Researcher: The target is the CdiI immunity protein domain-containing protein from Allonocardiopsis opalescens, with this sequence: MAGPFWRKNKDASFAVLLSVVESYYHPETPPDGGAKLHRLVHRVGHEHVSSQVHDIPKFLDQLRAAIADPSQIPGDALDDAADFEDGSDEAFLARVWHDIYPGRPLPTADSGNGDSRAGPG

The starting nanobody, numbered sequentially along its chain, is: QVQLQESGGGLVQAGGSLRLSCAASGSTSGIGEMGWYRQAPGKQRELVAVIEDKVILYADSVKGRFTISRDNAKNTVYLQMDSLRPEDTAVYYCNALVLRGREQSYWGQGTQVTVSS

Folding the sequences together gives this model.
């Protein structure tokens, strides 16, 4: 394959999440990726600022969905994107969430969208 | 310490173009983000454009008209400003951000951009 699917198809499952974590968390990127992503998300959340490269609202939607049910992420894609050492997709995703939202609880299965932990409504 | 030197400001008619440059010197190896902010009289300083690696942000008011770029070998950031409007009149400040433990921000002295109608 001439590159990971998320670089080639932005409509693929979790492609935006994978692209963002690749940009900020892969070990070949500079350190402090979590702090940099925090700053990016909160700047875009303020009025009148847009990212040219990353669709931040879609990234956050996909992050919430992935935290609620990490099995939705294709195969080893999250590890391929970020090459993390957290021990599991769940642990890595929790770290990403807490980098962005220090002190805010993880999205859970009872978020109102009927994910696998809460069961379909 | 990081020192920033802006250039390229001036007076231009509406619809015209300017290119700002900002060269960083000193302890530049720790710089991550660089970019441009502006402050019009009586207003708060606002983000115009920032760049770090492949990530670029623009204020919505300049998107499509301004282009930020960076030459990492020269530690220099550029702002190409096209289709200028009187509302773009401001002092433009270069900013460089070092994020190593504590966030440290360095600013240039500013360069005036004046767009006449």
């Amino acid at each position: 394959m001439a590159g990971p699917f998320w670089r080639k198809n932005k409509d693929a499952s979790f492609a935006v999440l994978l692209s963002v974590v690749e940009s900020y968390y892969h070990p070949e990127t500079p350190p402090d990726g979590g702090a940099k992503l925090h700053r990016l998300v909160h700047r875009v959340g303020h009025e009148h600022v847009s990212s040219q490269v990353h669709d931040i609202p879609k990234f956050l939607d996909q992050l919430r969905a992935a935290i609620a049910d990490p099995s939705q992420i294709p195969g080893d894609a999250l590890d391929d994107a970020a090459d993390f050492e957290d021990g599991s997709d769940e642990a890595f995703l929790a770290r990403v969430w807490h980098d962005i939202y220090p002190g805010r609880p993880l999205p859970t299965a009872d978020s109102g969208n009927g994910d696998s932990r809460a069961g379909p409504g | 310490q990081v020192q920033l030197q802006e250039s390229g400001g001036g007076l231009v008619q509406a619809g015209g173009s300017l290119r700002l440059s900002c060269a960083a010197s000193g302890s530049t190896s720790g710089i991550g983000e660089m970019g441009w902010y502006r402050q019009a009289p009586g207003k708060q300083r606002e983000l115009v454009a920032v760049i770090e690696d492949k990530v670029i942000l623009y204020a919505d008011s300049v998107k499509g008209r301004f282009t930020i770029s960076r030459d990492n070998a020269k530690n220099t950031v550029y702002l190409q400003m096209d289709s200028l409007r009187p509302e773009d009149t401001a002092v433009y400040y270069c900013n460089a951000l070092v994020l190593r433990g504590r966030e440290q921000s360095y600013w240039g002295q500013g360069t005036q951009v004046t767009v006449s109608s």

Modeller: Every structure and outcome here is computed rather than measured, with each effect resting on how a structure prediction rates the interface.

Researcher: The first candidate has Arg100Asn in the binder's CDR3, where the arginine makes no lasting contact with the target. What happens?

Modeller: The prediction is essentially unchanged. Asparagine finds no partner either, so this charge seems to matter little.

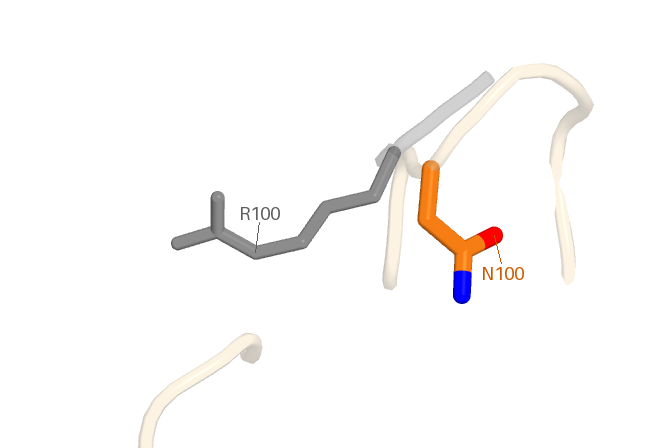
Arg100Asn with the old binder overlaid on the new pose, old side chain gray and new orange; target residues would be blue, but none is near enough to draw. These views use one predicted model apiece and draw its polar contacts as dashes; the text goes by what most predictions agree on, which may be fewer bonds.

Researcher: What about Glu33Tyr with Glu103Trp? Glu33 in CDR1 forms salt bridges with target Arg39 and Arg43, and Glu103 in CDR3 grazes Arg39.

Modeller: That gives a predicted loss, and the binder cannot be placed reliably. Removing both acids beside a positively charged helix may be responsible, though neither mutation is isolated.

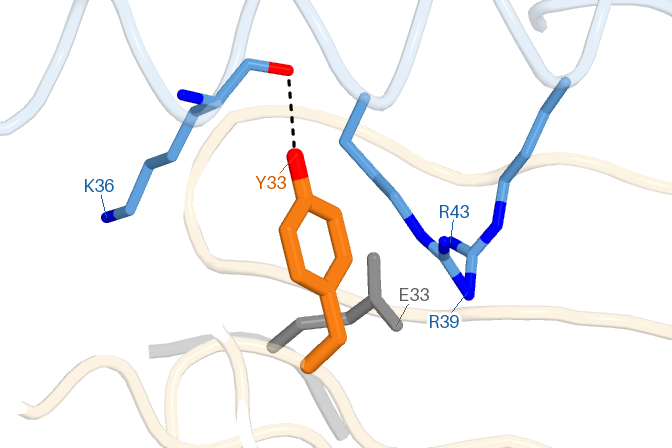
Glu33Tyr with target Lys36, Arg39 and Arg43.

Researcher: In CDR2, Glu52 pairs with target Lys36 and Arg39, while Val55 brushes target Tyr24, Val53 and His54. How does Glu52Tyr plus Val55Tyr fare?

Modeller: A loss is predicted, with an uncertain pose. Giving up Glu52's charge pairing is a plausible cause, but the mutations come together.

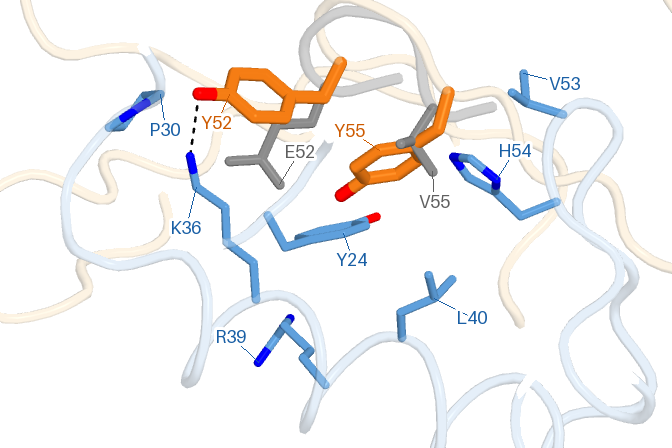
Val55Tyr and Glu52Tyr amid target Tyr24, Lys36, Arg39 and Leu40.

Researcher: And Leu99Gly with Arg100Lys in CDR3? Leu99 lightly touches target Asp32, Lys36 and Arg39; Arg100 has no stable partner.

Modeller: There is no real predicted change. Gly99 loses contact, Lys100 skims target Pro31 and Asp32, and binder Asp53 gains a salt bridge to target Lys36. These small shifts may cancel.

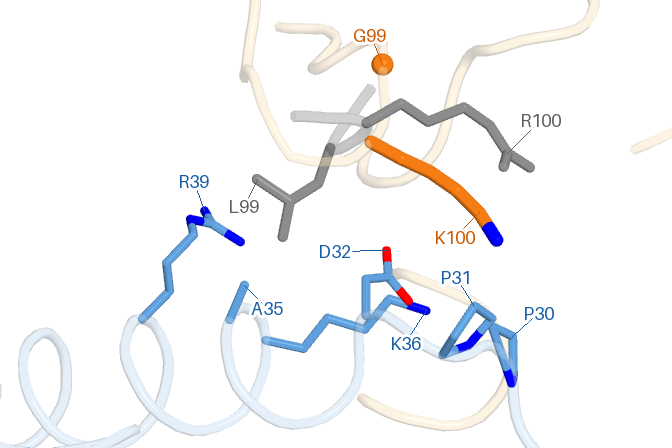
Leu99Gly and Arg100Lys near target Pro31, Asp32, Lys36 and Arg39.

Researcher: Suppose we combine Val55Met with Leu97Phe. Val55 only brushes target Tyr24, Val53 and His54, and Leu97 in CDR3 just reaches target Arg39.

Modeller: This is a predicted gain and becomes the parent sequence. Met55 lightly contacts target Tyr24 and Leu40, and Phe97 rests against Arg39. Binder Leu47 loses its packing against target Arg43, and Glu52 its bridge to Arg39. Better nonpolar coverage of the helices may outweigh that, though neither mutation can take sole credit.

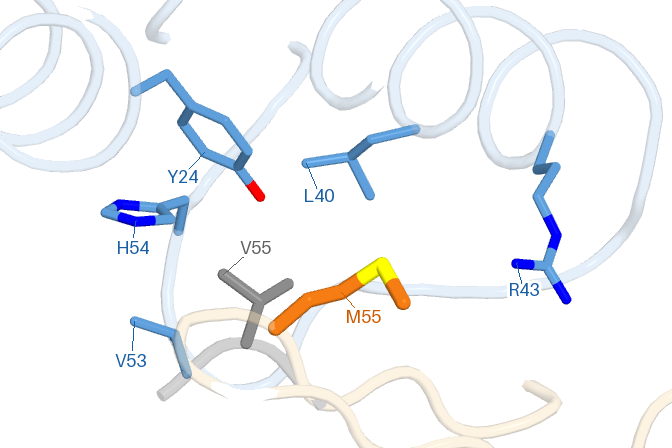
Val55Met among target Tyr24, Leu40, Arg43 and Val53.

Researcher: How about Val50Ala, Phe97Leu and Arg100Leu? Val50 in CDR2 grazes target Arg43, Phe97 leans on Arg39, and Arg100 remains unengaged.

Modeller: The prediction stays level. Ala50 and Leu97 only skim those arginines, and Leu100 finds no partner. In the framework, Lys63 gains a hydrogen bond to target Ser50, while Asp60 stops packing against target His48. The ring at 97 looks dispensable.

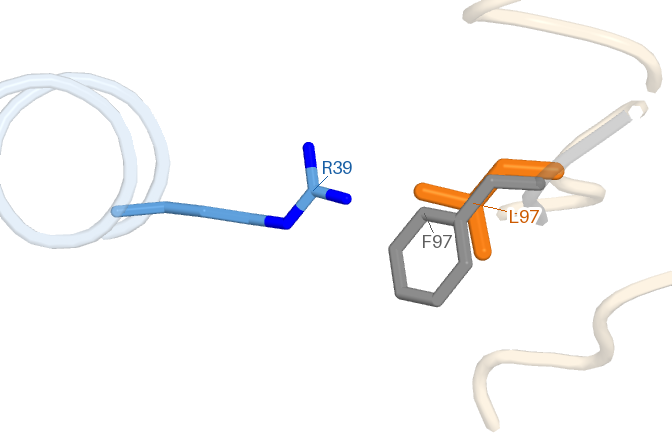
Phe97Leu beside target Arg39.

Researcher: Ile56 in CDR2 lies against target Gln52, and their backbones hydrogen-bond. What does Ile56Leu do?

Modeller: It brings a predicted gain and joins the parent sequence. Leucine keeps the same contacts, and binder Val50 now packs against target Arg43. Moving the branch farther from the backbone may ease the fit, though the contacts alone don't establish that.

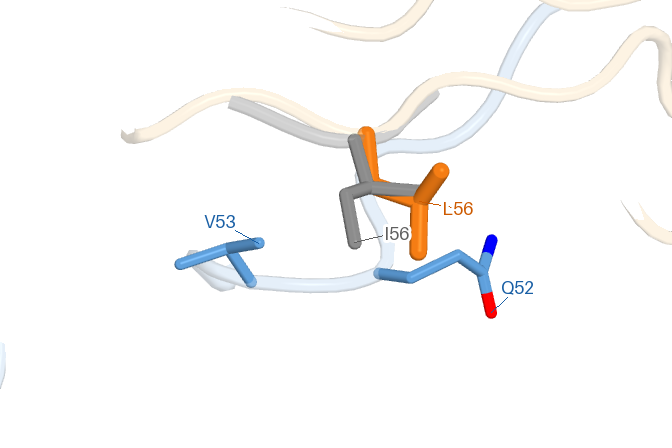
Ile56Leu with target Gln52 and Val53.

Researcher: Consider Val50Ile, Leu56Val and Phe97Tyr. The outgoing residues lie against target Arg43, Gln52 and Arg39, respectively, with Leu56 also bonding through its backbone.

Modeller: The predicted loss is large. All those contacts persist, and binder Leu47 even returns to target Arg43, so they don't explain it. Valine restores branching next to the backbone at 56, which makes it a suspect, but it isn't isolated.

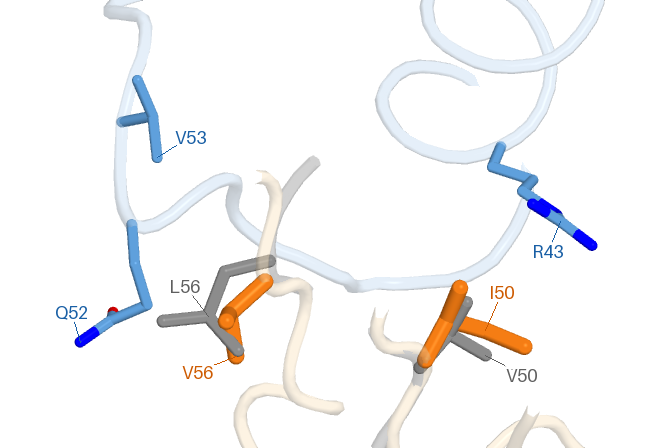
Leu56Val and Val50Ile with target Arg43, Gln52 and Val53.

Researcher: And Leu56Trp alone, replacing the leucine that packs and backbone-bonds with target Gln52?

Modeller: Here too, a large loss is predicted. Tryptophan keeps both interactions and adds packing against target Val53. Its bulk may suit this loop poorly; extra contact does not guarantee a better prediction.

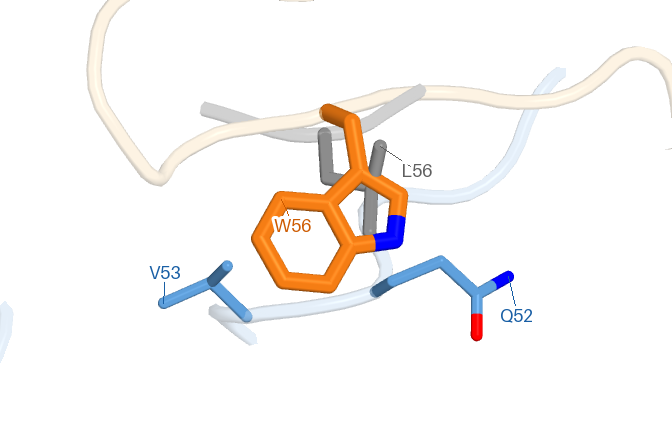
Leu56Trp next to target Gln52 and Val53.

Researcher: Tyr58 in CDR2 forms a backbone hydrogen bond with target Ser50 and rests on Gln52. What comes of Tyr58Leu?

Modeller: A predicted gain, so the parent sequence takes on Leu58. Both contacts remain, while binder Glu52 stops packing against target Lys36. Backbone pairing with the target's strand needs no aromatic ring, and a smaller side chain may sit more comfortably there.

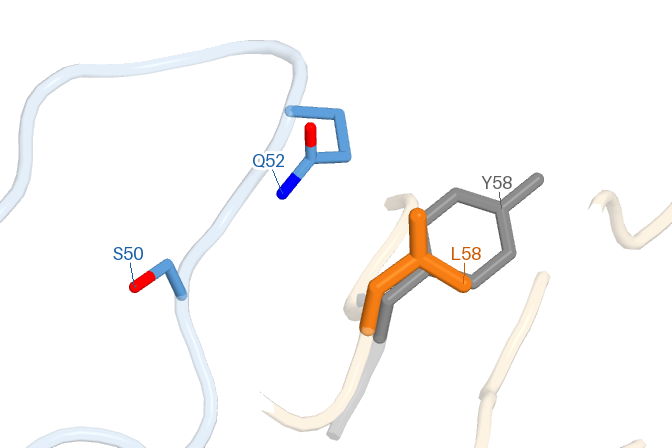
Tyr58Leu alongside target Ser50 and Gln52.

Researcher: Met55 now sits against target Leu40. How does Met55Tyr compare?

Modeller: It is neutral in the prediction, so methionine stays. Tyrosine packs against target Tyr24 as well as Leu40. Binder Glu52 regains its packing with target Lys36, and Asp60 loses contact with target Val49. This hydrophobic patch seems to accept a ring, which points toward Glu52Tyr in the earlier paired loss, albeit in a different parent sequence.

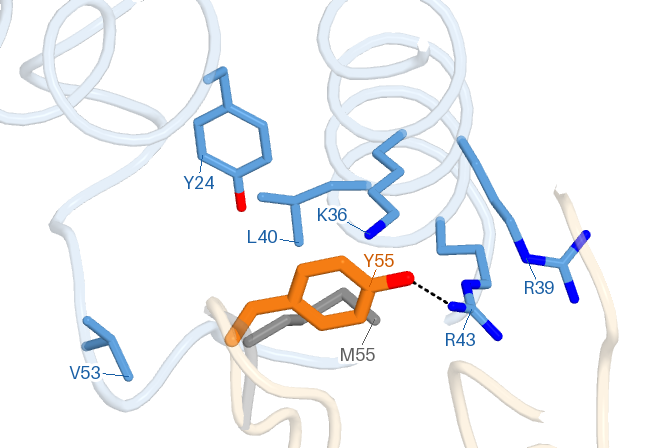
Met55Tyr with target Tyr24, Leu40 and nearby residues.

Researcher: Take Glu33Asp, Leu58Phe and Phe97Glu together. Glu33 bridges target Arg39 and Arg43, Leu58 contacts target Ser50 and Gln52, and Phe97 lies on Arg39.

Modeller: They produce a large predicted loss, with no dependable pose. The shorter acid at 33 or the ring at 58 might fit badly, but the effects can't be separated, and adding acid near arginines is evidently not enough.

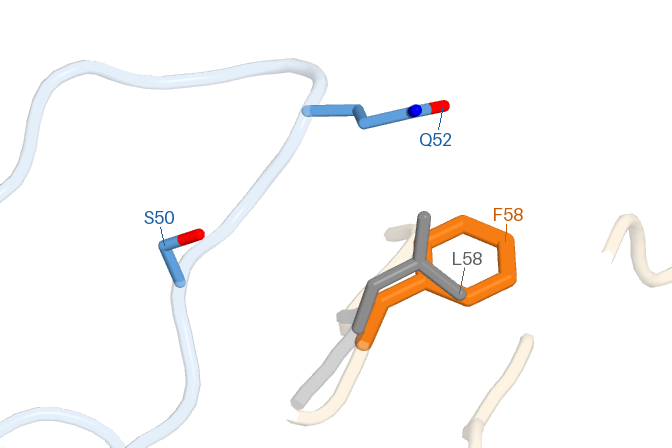
Leu58Phe by target Ser50 and Gln52.

Researcher: What about Glu33Tyr, Lys54Gln and Leu58Tyr? Glu33 and Leu58 have those same contacts. Lys54 in CDR2 packs against target Ser23, Tyr24 and Thr29, close to the like charge of target Lys36.

Modeller: Again the predicted loss is large and the placement unreliable. Tyr58 undoes an earlier gain, and Glu33's salt bridges go with no replacement acid. Either could contribute; the effect of Gln54 is unclear.

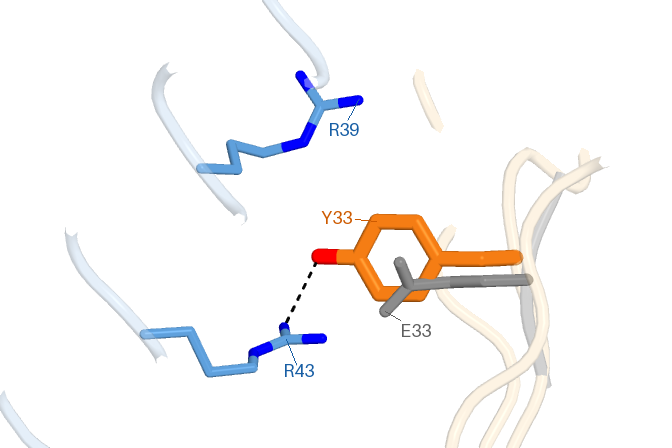
Glu33Tyr with target Arg39 and Arg43.

Researcher: Leu56 still lies against target Gln52, with their backbones bonded. What does Leu56Tyr give?

Modeller: It comes out as a predicted loss, although both contacts survive. Together with tryptophan, this suggests that aromatic bulk fits here less well than leucine.

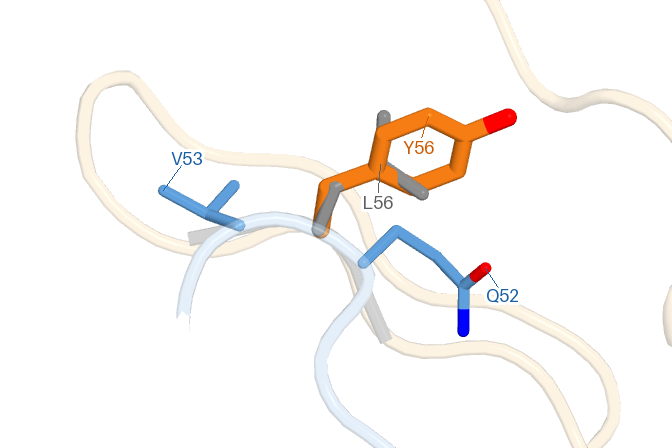
Leu56Tyr near target Gln52 and Val53.

Researcher: And Phe97Ala, removing the ring that leans on target Arg39?

Modeller: The prediction hardly moves. Alanine makes no lasting contact, but binder Leu99 now packs against Arg39 and may compensate. This hints that Met55 mattered more than Phe97 when they arrived together.

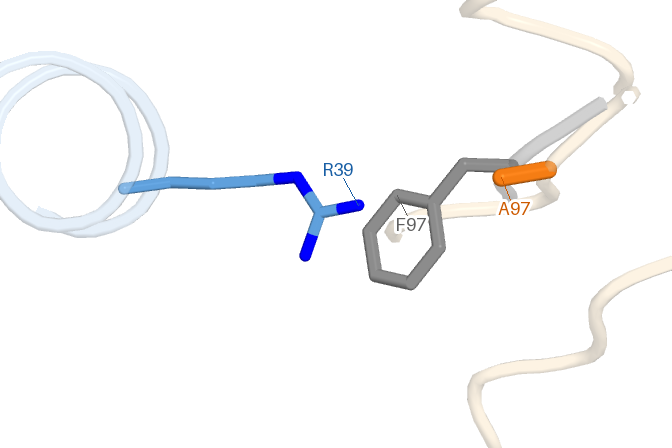
Phe97Ala with target Arg39.

Researcher: How do Glu33Tyr, Val50Ala and Phe97Glu fare? Glu33 pairs with target Arg39 and Arg43, Val50 rests on Arg43, and Phe97 on Arg39.

Modeller: The result is a predicted gain, and all three enter the parent sequence. Tyr33 packs against target Arg43, Glu97 forms a salt bridge with it, and Ala50 drops out of contact. Binder Glu52 moves its bridge from target Lys36 to Arg39 while packing against Lys36, and binder Asp53 takes over the Lys36 bridge. Binder Lys54 and Asp60 lose packing with target Ser23 and Val49, respectively.

Tyr33 and Glu97 each appeared in losing candidates, so context seems to matter. Glu97 may replace the charge removed at 33, with Ala50 leaving room, but none is isolated.

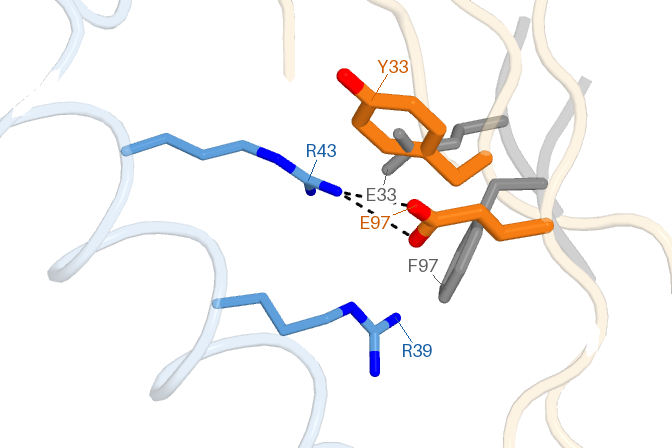
Glu33Tyr and Phe97Glu with target Arg39 and Arg43.

Researcher: Which design is best overall?

Modeller: That candidate, a large predicted gain over the start with a confidently modelled interface. It carries Glu33Tyr, Val50Ala, Val55Met, Ile56Leu, Tyr58Leu and Leu97Glu: QVQLQESGGGLVQAGGSLRLSCAASGSTSGIGYMGWYRQAPGKQRELVAAIEDKMLLLADSVKGRFTISRDNAKNTVYLQMDSLRPEDTAVYYCNAEVLRGREQSYWGQGTQVTVSS

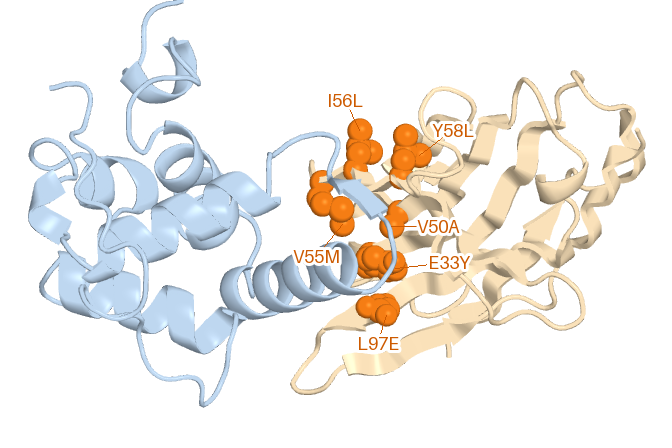
The whole final complex, target pale blue and binder pale orange, with side chains that differ from the start as orange spheres.

Researcher: What does this target want from a binder?

Modeller: The predictions favor acids facing its basic helix: binder Asp53 for target Lys36, Glu52 for Arg39 and Glu97 for Arg43, with Tyr33 packed against that last arginine. Target Leu40 suits a sizeable hydrophobic side chain at binder position 55, either methionine or tyrosine, while binder Leu57 covers target Leu40, Arg43, Val49 and Ser51.

Along the target's strand and flanking loops, they favor backbone pairing of binder positions 56, 58 and 60 with target Gln52, Ser50 and His48. Leucine does best among the residues tried at 56 and 58, and Asp60 adds a hydrogen bond to target Ser50. Binder position 100 appears tolerant.

They disfavor aromatics at binder position 56 and tyrosine at 58. On the less certain evidence of combined mutations, they also disfavor removing the acid at 33 or 52 without supplying another nearby.